Interface changes in an antibody Fv against a DUF2922 protein

The target was a DUF2922 domain-containing protein from Lactiplantibacillus.

Target sequence: MKTLDLSFKTSTNKVHHLKLHYANDNLSKDVVSKAMADLAATKLFVKDGENLVAEPLAAKYVETIETPIVTAPKA

Starting Fv, numbered sequentially along each chain: VH: EVQLQQSGTVLARPGASVKMSCKASGYTSTFYFMHWVKQRPGQGLEWIGTIFPDLGHISYNQKFKGKAKLTAVTSASTAYMEVSSLTNEDSAVYYCTRREYGDGKLYSYWGQGTSVTVSS VL: DVLMTQTPLSLPVSLGDQASISCRSSQSLVGLFGFNDLEWYLQKPGQSPKLLIYKASNRASGVPDRFSGSGSGTDFTLKISRVEAEDLGVYYCFQSLDRYTFGGGTKLEIK

Here is the predicted structure of the unmutated complex.
């Protein structure tokens, strides 16, 4: 299962990640760029005086792949 | 007090190009995006494209790919649009516009428009 | 590309009437965060457009409460409960989900 990972620079120059499950795994640059710009423009994601989404940085799909090496046999 | 100031009226000949500007003031930092919109006399609004400077991405209306070119200089808070290979169909008022939230509400800012007239 | 169909093209009214304008999109405007990415604008003669409604139903700053937006997905409506002279002009719906599209416009005018 792929997760959409949106990353932002915070107002204190740290990196904040917003992760979305159930996202379409083929979203375009147009859709994602608009969504990130809208979030930054809201200025509503503030925690302890820090804007968590001050500047859009990147969006990527993240997938964890587990490759089994050994599995105990069924009883 | 956000203002979008657009460059002045352009009279051009067919086949030429025009580059117009849109300068934002009242911001202390970057703008997140800028839309460009076309309106021919007596007609409706038509979206041309949007530039997202921070992400290095430009969304174009397919109709205007190759016709319009969007750029920005974020340190000067200025967006530019160049319209090439001008024909009579390019005679219009061109607006820049952007949106921004303040106090949980959305504000929409529009430039005054740049009038372009193409005549033979 | 998302097509926006706006009806009616012209809406003659008397002052004080209720007005209703419809906007339909060729695909759902529900965005990445679950909001409807649809806006309504008013353009008065000789002026730049002004935002009335965003996210389908939220009034922009300074917009009177006689304006209301409703709908979701692909079908959206702007209602004006009591038309005043300052409400006359051309109304546009606008999708901001994918490569932005204006509707064709609805001229609200005195009959």
């Amino acid at each position: 299962m792929k997760t959409l990972d949106l990353s932002f620079k915070t107002s204190t120059n740290k990196v904040h990640h917003l992760k979305l499950h159930y996202a379409n795994d083929n979203l375009s640059k147009d859709v994602v760029s608009k969504a990130m710009a809208d979030l930054a423009a809201t200025k509503l994601f503030v925690k302890d005086g820090e804007n968590l989404v001050a500047e859009p940085l990147a969006a990527k799909y993240v997938e964890t792949i587990e490759t089994p090496i050994v599995t105990a046999p069924k009883a | 007090e956000v203002q979008l100031q657009q460059s002045g009226t352009v009279l051009a000949r067919p086949g030429a190009s025009v580059k117009m500007s849109c300068k934002a003031s009242g911001y202390t930092s970057t703008f997140y995006f800028m839309h460009w919109v076309k309106q021919r006399p007596g007609q409706g609004l038509e979206w041309i494209g949007t530039i997202f400077p921070d992400l290095g991405h430009i969304s174009y209306n397919q109709k205007f790919k190759g016709k319009a070119k969007l750029t920005a200089v974020t340190s000067a808070s200025t967006a530019y649009m160049e319209v090439s290979s001008l024909t009579n169909e390019d005679s219009a008022v061109y607006y820049c516009t952007r949106r921004e939230y303040g106090d949980g509400k959305l504000y929409s800012y529009w430039g005054q428009g740049t009038s372009v007239t193409v005549s033979s | 590309d998302v097509l926006m169909t706006q009806t009616p093209l012209s809406l003659p009214v008397s002052l004080g009437d209720q007005a209703s304008i419809s906007c339909r999109s060729s695909q759902s405007l529900v965005g990445l965060f679950g909001f409807n990415d649809l806006e309504w604008y008013l353009q008065k003669p000789g002026q730049s457009p002004k935002l009335l409604i965003y996210k389908a139903s939220n009034r922009a700053s300074g917009v009177p409460d006689r304006f209301s937006g409703s709908g979701s997905g692909t079908d959206f409506t702007l209602k004006i409960s009591r038309v005043e002279a300052e409400d006359l002009g051309v109304y546009y719906c606008f999708q901001s989900l994918d490569r932005y599209t204006f509707g064709g416009g609805t001229k609200l005018e005195i009959k």

All structures and effects on binding were computed, not measured.

The first candidate carried VH Y32V + VH F52L + VL F33I. VH Y32 had touched target A40, A41, P56 and the A54 backbone, VH F52 target S33, K34 and A37, and VL F33 a leucine-rich patch. These changes were expected to lower affinity sharply. No reliable complex emerged, perhaps because losing the aromatic rings removed too much packing surface.

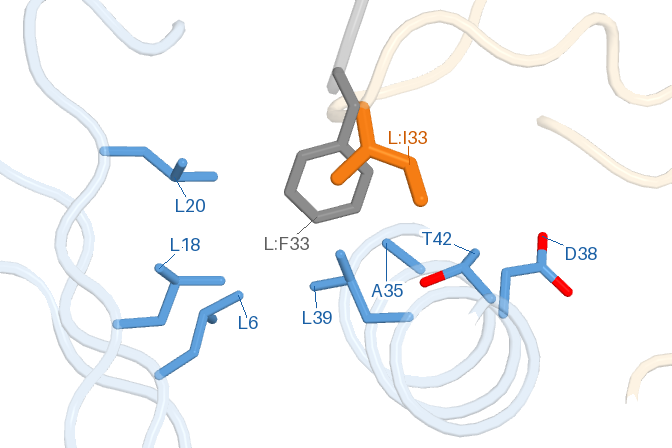
VL F33I is shown near target L6, L18, L20, A35 and L39, with the old side chain gray, the new one orange and target residues blue. These views use one predicted model apiece and draw its polar contacts as dashes; only those that persist from model to model count as bonds in the text.

Next came VH D54N + VL L32I + VL Y100R. VH D54 had faced target E55, VL L32 target L4, L20, L27 and A35, and VL Y100 target K34. Predicted binding was higher, and this became the working design. VH N54 hydrogen-bonded to target E55, VL I32 met target Y22, L27 and A35, and VL R100 formed a salt bridge with target D30. A better match to these acidic sites probably helped.

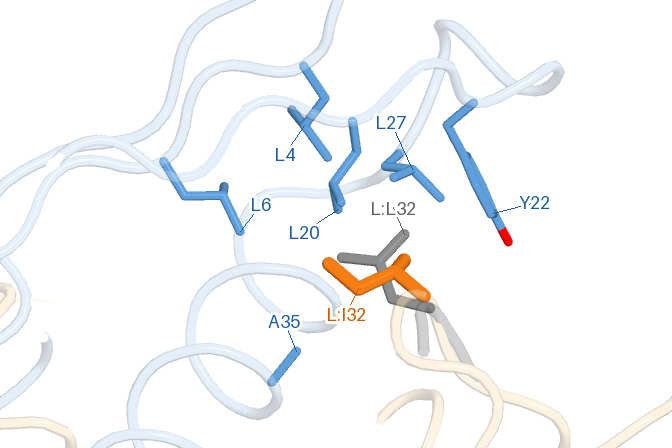
VL L32I is shown with target L4, L20, Y22, L27 and A35.

VH G104N + VL I32L + VL S96T altered a glycine without lasting contacts, the new isoleucine and a serine bonded to target K34. The modelled binder held the target much less firmly. VL L32 regained its earlier partners and VL T96 bonded to target K34, but VH Y32 lost target A54 and P56, possibly contributing to the decline.

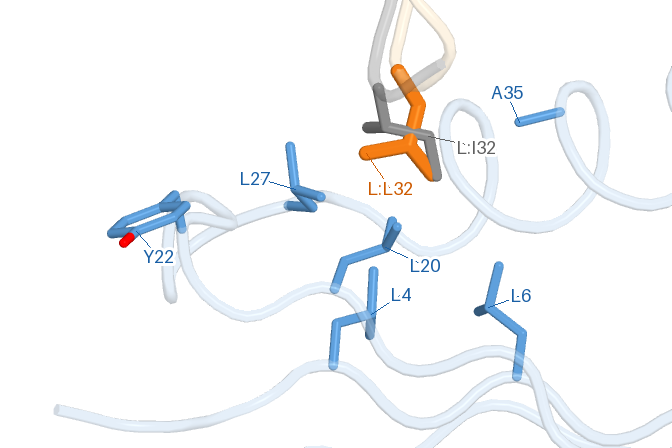
VL I32L is shown with target L4, L20, Y22, L27 and A35.

In VH H35R + VL I32V + VL R100L, the histidine had grazed target K34, the isoleucine had met target Y22, L27 and A35, and the arginine had paired with target D30. The combination was a predicted downgrade. VL V32 kept only target A35 and VL L100 had no stable partner, suggesting that lost packing and charge pairing outweighed new polar contacts elsewhere.

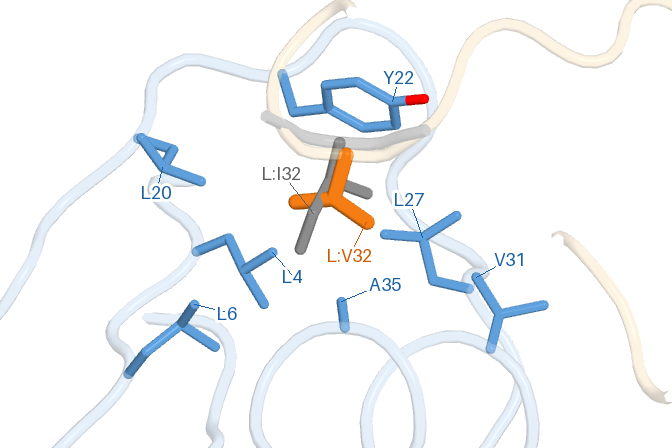
VL I32V is shown with target Y22, L27 and A35.

VH L55I + VL F35Y + VL D98L followed. VH L55 had rested on target S33, P56 and L57, VL F35 had brushed target L44, and VL D98 had lain against target V31 near D30. Affinity was predicted to fall steeply. The binder could not be placed reliably, leaving the cause unresolved.

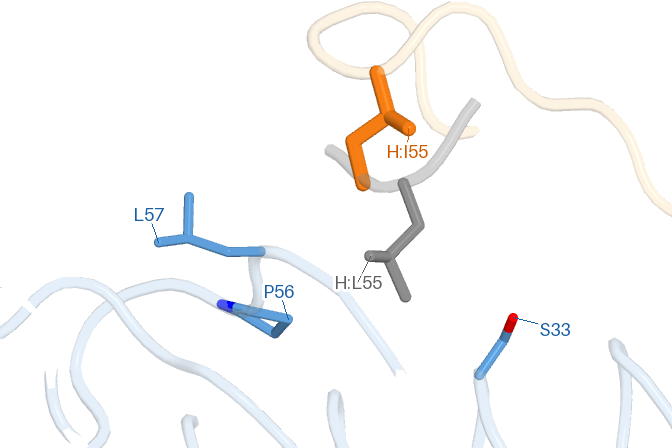
VH L55I is overlaid on the earlier pose beside target S33, P56 and L57.

The VH F52N + VL R100K candidate replaced the ring on target S33, K34 and A37 and the arginine paired with target D30. It was computed to be a much weaker binder. VH N52 only hydrogen-bonded to target S33, and VL K100 lost the salt bridge despite retaining its charge. Nonpolar surface and arginine's reach may both have mattered.

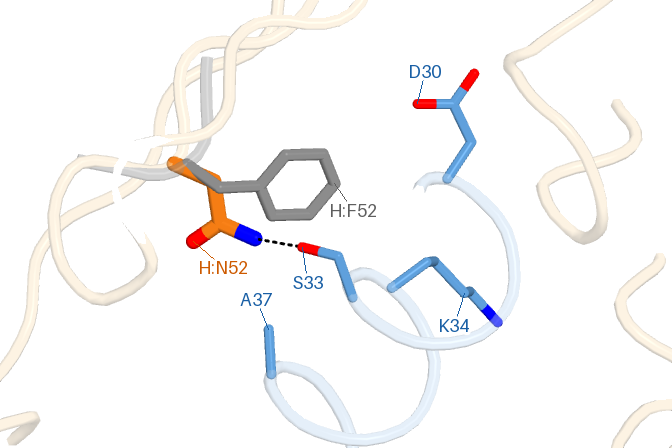
VH F52N is shown with target S33, K34 and A37.

VH F31V + VL F33L replaced a VH ring without lasting contacts and a VL ring on target L6, L20, A35 and L39. The pair was expected to raise affinity and was carried forward. The binder shifted: VH V31 met target A37, E55 and P56, VL L33 kept target A35 and L39, and VH Y32 released target A40, A41 and A54. The smaller side chains may have allowed a better seating.

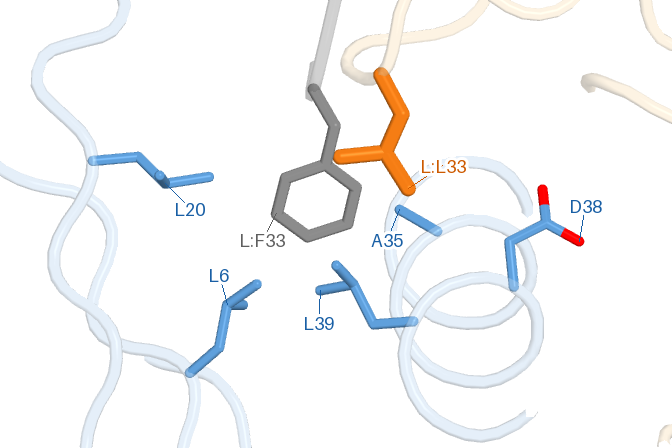
VL F33L is shown with target L6, L20, A35 and L39.

VH H57R + VL L33Y changed a histidine touching target K29 and bonded to target D30, together with the leucine on target A35 and L39. Predicted binding was far lower. The binder adopted a different orientation, with VH R57 on target L44 and F45 and VL Y33 on target S33 and A37. One or both larger residues probably fitted the previous arrangement poorly.

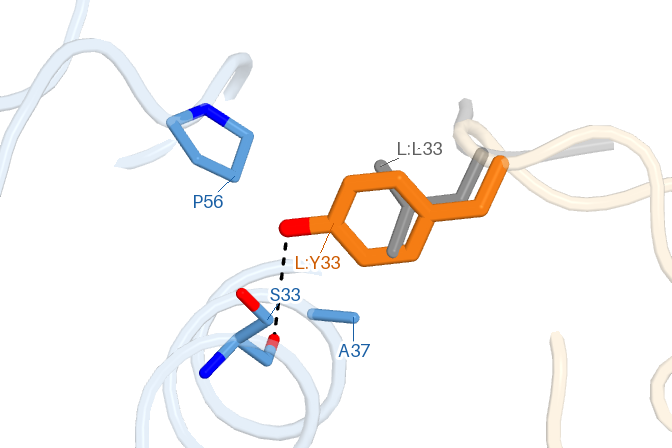
VL L33Y is shown near target S33, A37 and P56, with the old binder overlaid on the new pose.

In VH F52L + VH H57E, the phenylalanine had covered target S33, A37 and P56, and the histidine target K29 and D30. The modelled binder held on far less firmly. VH L52 lost target P56, while VH E57 paired with target K29 but sat near acidic D30. Reduced packing and repulsion plausibly outweighed the salt bridge.

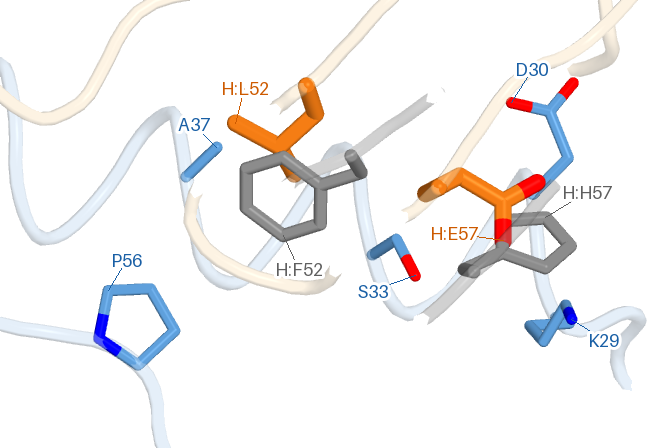
VH F52L + VH H57E is shown with target K29, D30, S33, A37 and P56.

VH G104N + VL L33F + VL S96T changed the leucine on target A35 and L39, and a glycine and serine that grazed target A41 and K34, respectively. The set was predicted to be roughly neutral and was not kept. VH N104 engaged target A41 and T42 and VL F33 added target L20, perhaps offset by a lost bridge from VH D103 to target K43. Tolerance of the asparagine and threonine here hinted that VL I32L caused the earlier decline, although the pose had since shifted.

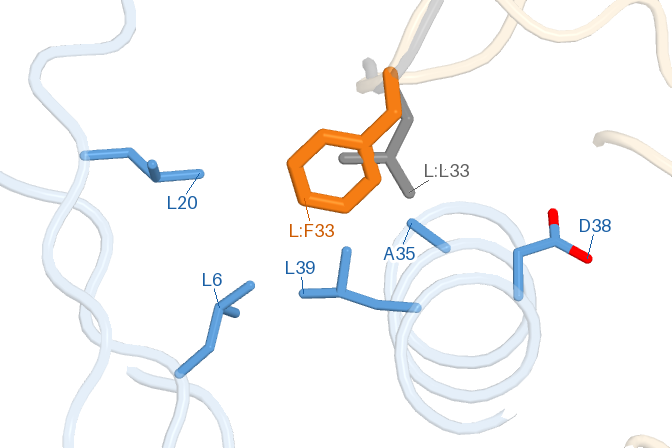
VL L33F is shown with target L20, A35 and L39.

VH Y101H + VL L97A shrank residues lying on target A41 and V31, respectively. Affinity was expected to drop greatly. No dependable structure resulted, so lost packing remained only a possible explanation.

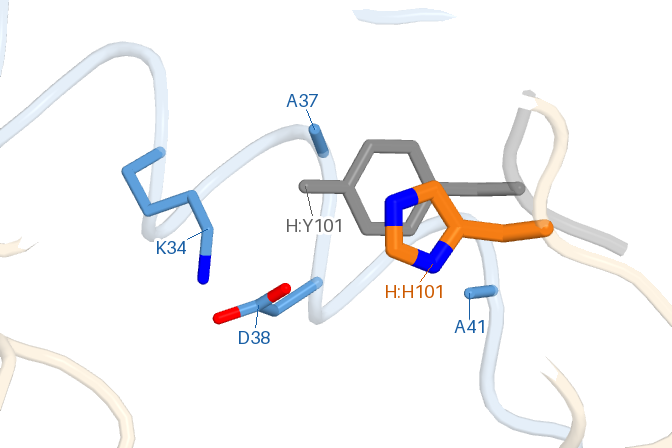
VH Y101H is overlaid on the earlier pose beside target K34, A37, D38 and A41.

The VH S59N + VH Y101N candidate replaced a serine bonded to target D30 and the tyrosine on target A41. It was predicted to bind more weakly than the working design. Both contacts survived and VH N101 added a hydrogen bond to target D38, so the contacts did not explain the result.

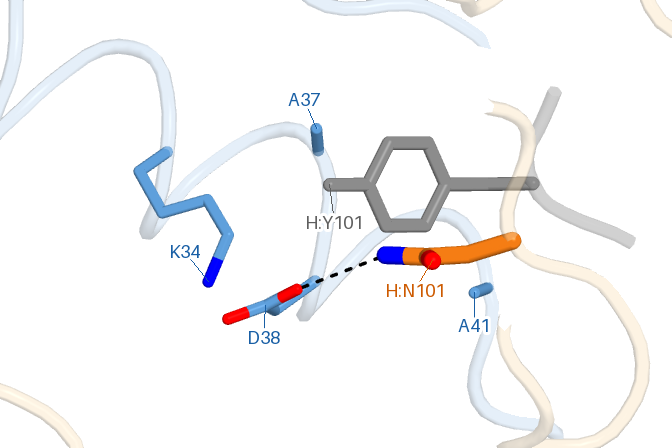
VH Y101N is shown with target K34, A37, D38 and A41.

VH E100D + VH Y107R altered CDR-H3 residues without lasting target contacts. The pair was expected to raise affinity and joined the working design. Neither new residue engaged the target, but VH Y101 gained target K34 and D38 while VH D103 lost target K43. The benefit was probably indirect, through the loop's shape.

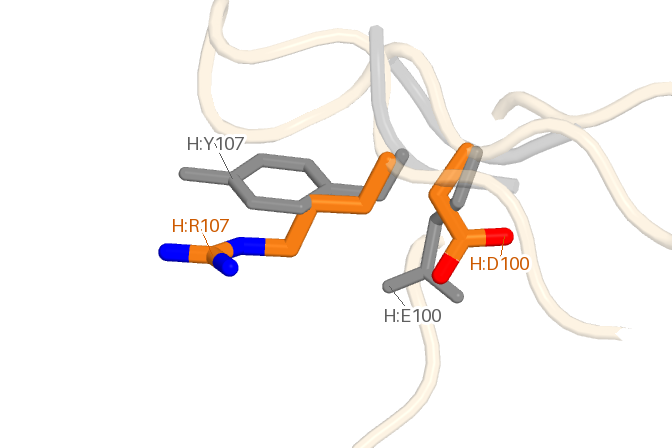
VH E100D + VH Y107R is shown, with no target residue near enough to draw.

In VL K55S + VL L97R, the lysine had paired with target D38 near K34, and the leucine had rested on target V31. Computed binding was far lower, with no reliable placement. Removing a salt bridge and putting charge against a nonpolar residue were both plausible causes.

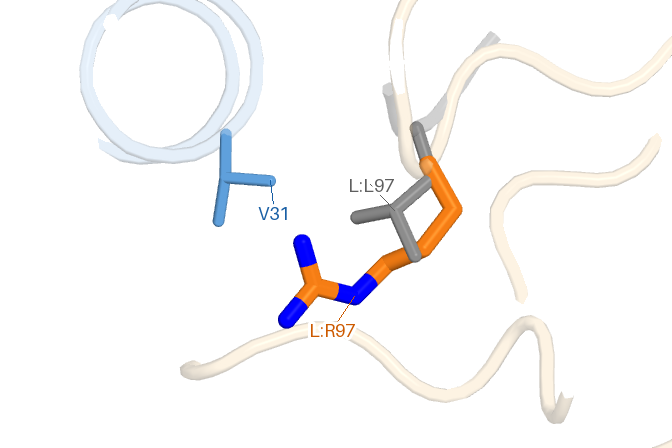
VL L97R is overlaid on the earlier pose beside target V31.

VH T30S + VL L97F changed a threonine bonded to target E55 and the same leucine on target V31. The binder was predicted to hold much less firmly. VH S30 scarcely reached target E55, and although VL F97 kept its partner, VH V31 and VH F33 lost helix contacts. The bulkier ring may have unsettled the fit, but its effect was not isolated.

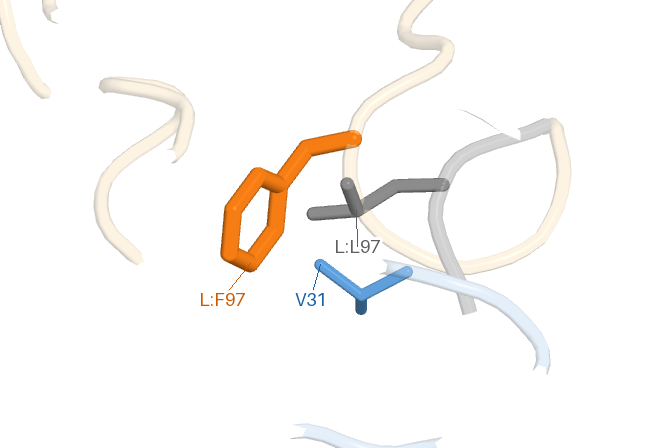
VL L97F is shown with target V31.

VH S59D + VL R100G replaced a hydrogen-bond partner and a salt-bridge partner of target D30. This was a predicted downgrade. VH D59 put negative charge beside target D30 and VL G100 made no stable contact, so poorer charge matching was the likely reason.

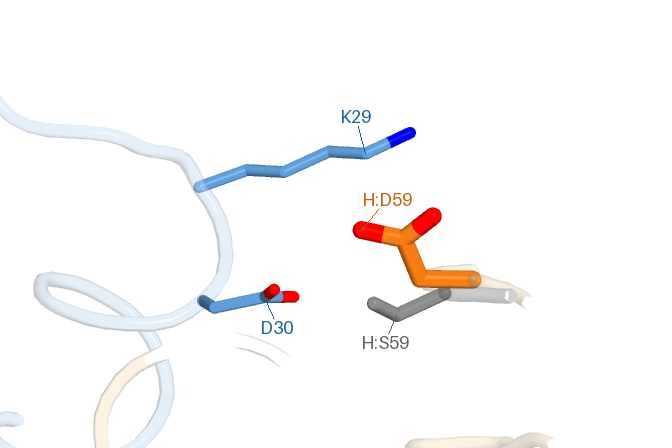
VH S59D is shown with target K29 and D30.

In VH F33N + VH L106M, the phenylalanine had covered target S33, K34 and A37, and the leucine had skimmed target D38 and A41. Affinity was predicted to decrease sharply. Both replacements made only marginal contact, and VH V31 lost target A37 and A40, suggesting that packing along the helix had loosened.

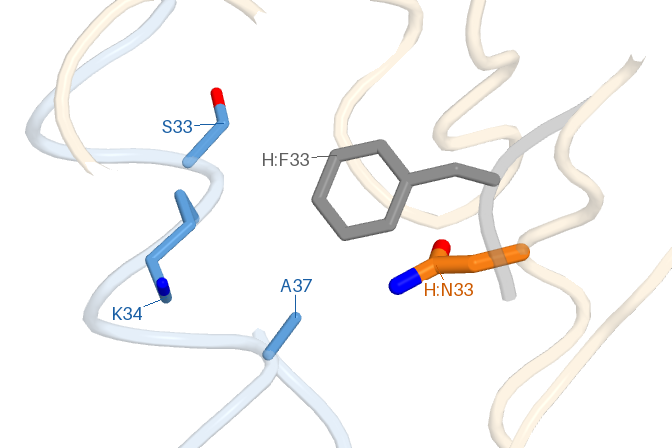
VH F33N is shown with target S33, K34 and A37.

The best design carried VH F31V + VH D54N + VH E100D + VH Y107R + VL L32I + VL F33L + VL Y100R. It had a confidently modelled interface and was predicted to bind far better than the starting Fv.

Final sequence: VH: EVQLQQSGTVLARPGASVKMSCKASGYTSTVYFMHWVKQRPGQGLEWIGTIFPNLGHISYNQKFKGKAKLTAVTSASTAYMEVSSLTNEDSAVYYCTRRDYGDGKLRSYWGQGTSVTVSS VL: DVLMTQTPLSLPVSLGDQASISCRSSQSLVGILGFNDLEWYLQKPGQSPKLLIYKASNRASGVPDRFSGSGSGTDFTLKISRVEAEDLGVYYCFQSLDRRTFGGGTKLEIK

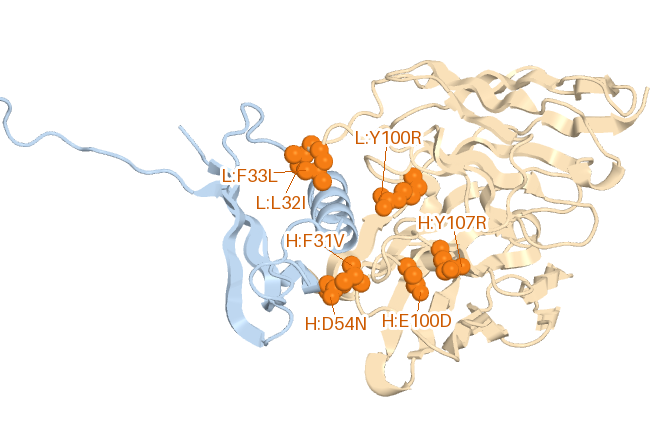
The final complex is shown with the target pale blue, the binder pale orange and side chains differing from the start as orange spheres.

Overall, the predictions favored nonpolar packing along the target helix from K29 to A41 and against target P56, supplied by aromatic VH F33, F52 and Y101 and aliphatic VH V31 and L55. They favored medium-sized aliphatic residues nearby: VL I32 on target Y22, L27 and A35, VL L33 on target A35 and L39, and VL L97 on target V31. VH D100 and R107 together appeared to help indirectly.

The favored polar partners were VH H57, VH S59 and VL R100 for target D30, uncharged VH T30 and N54 around target E55, VL D37 for target K34, and VL K55 for target D38. Although changes were always tested in groups, the predictions argued against shrinking the VH aromatics on the helix, adding acid near target D30, and replacing VL I32, L97 or R100.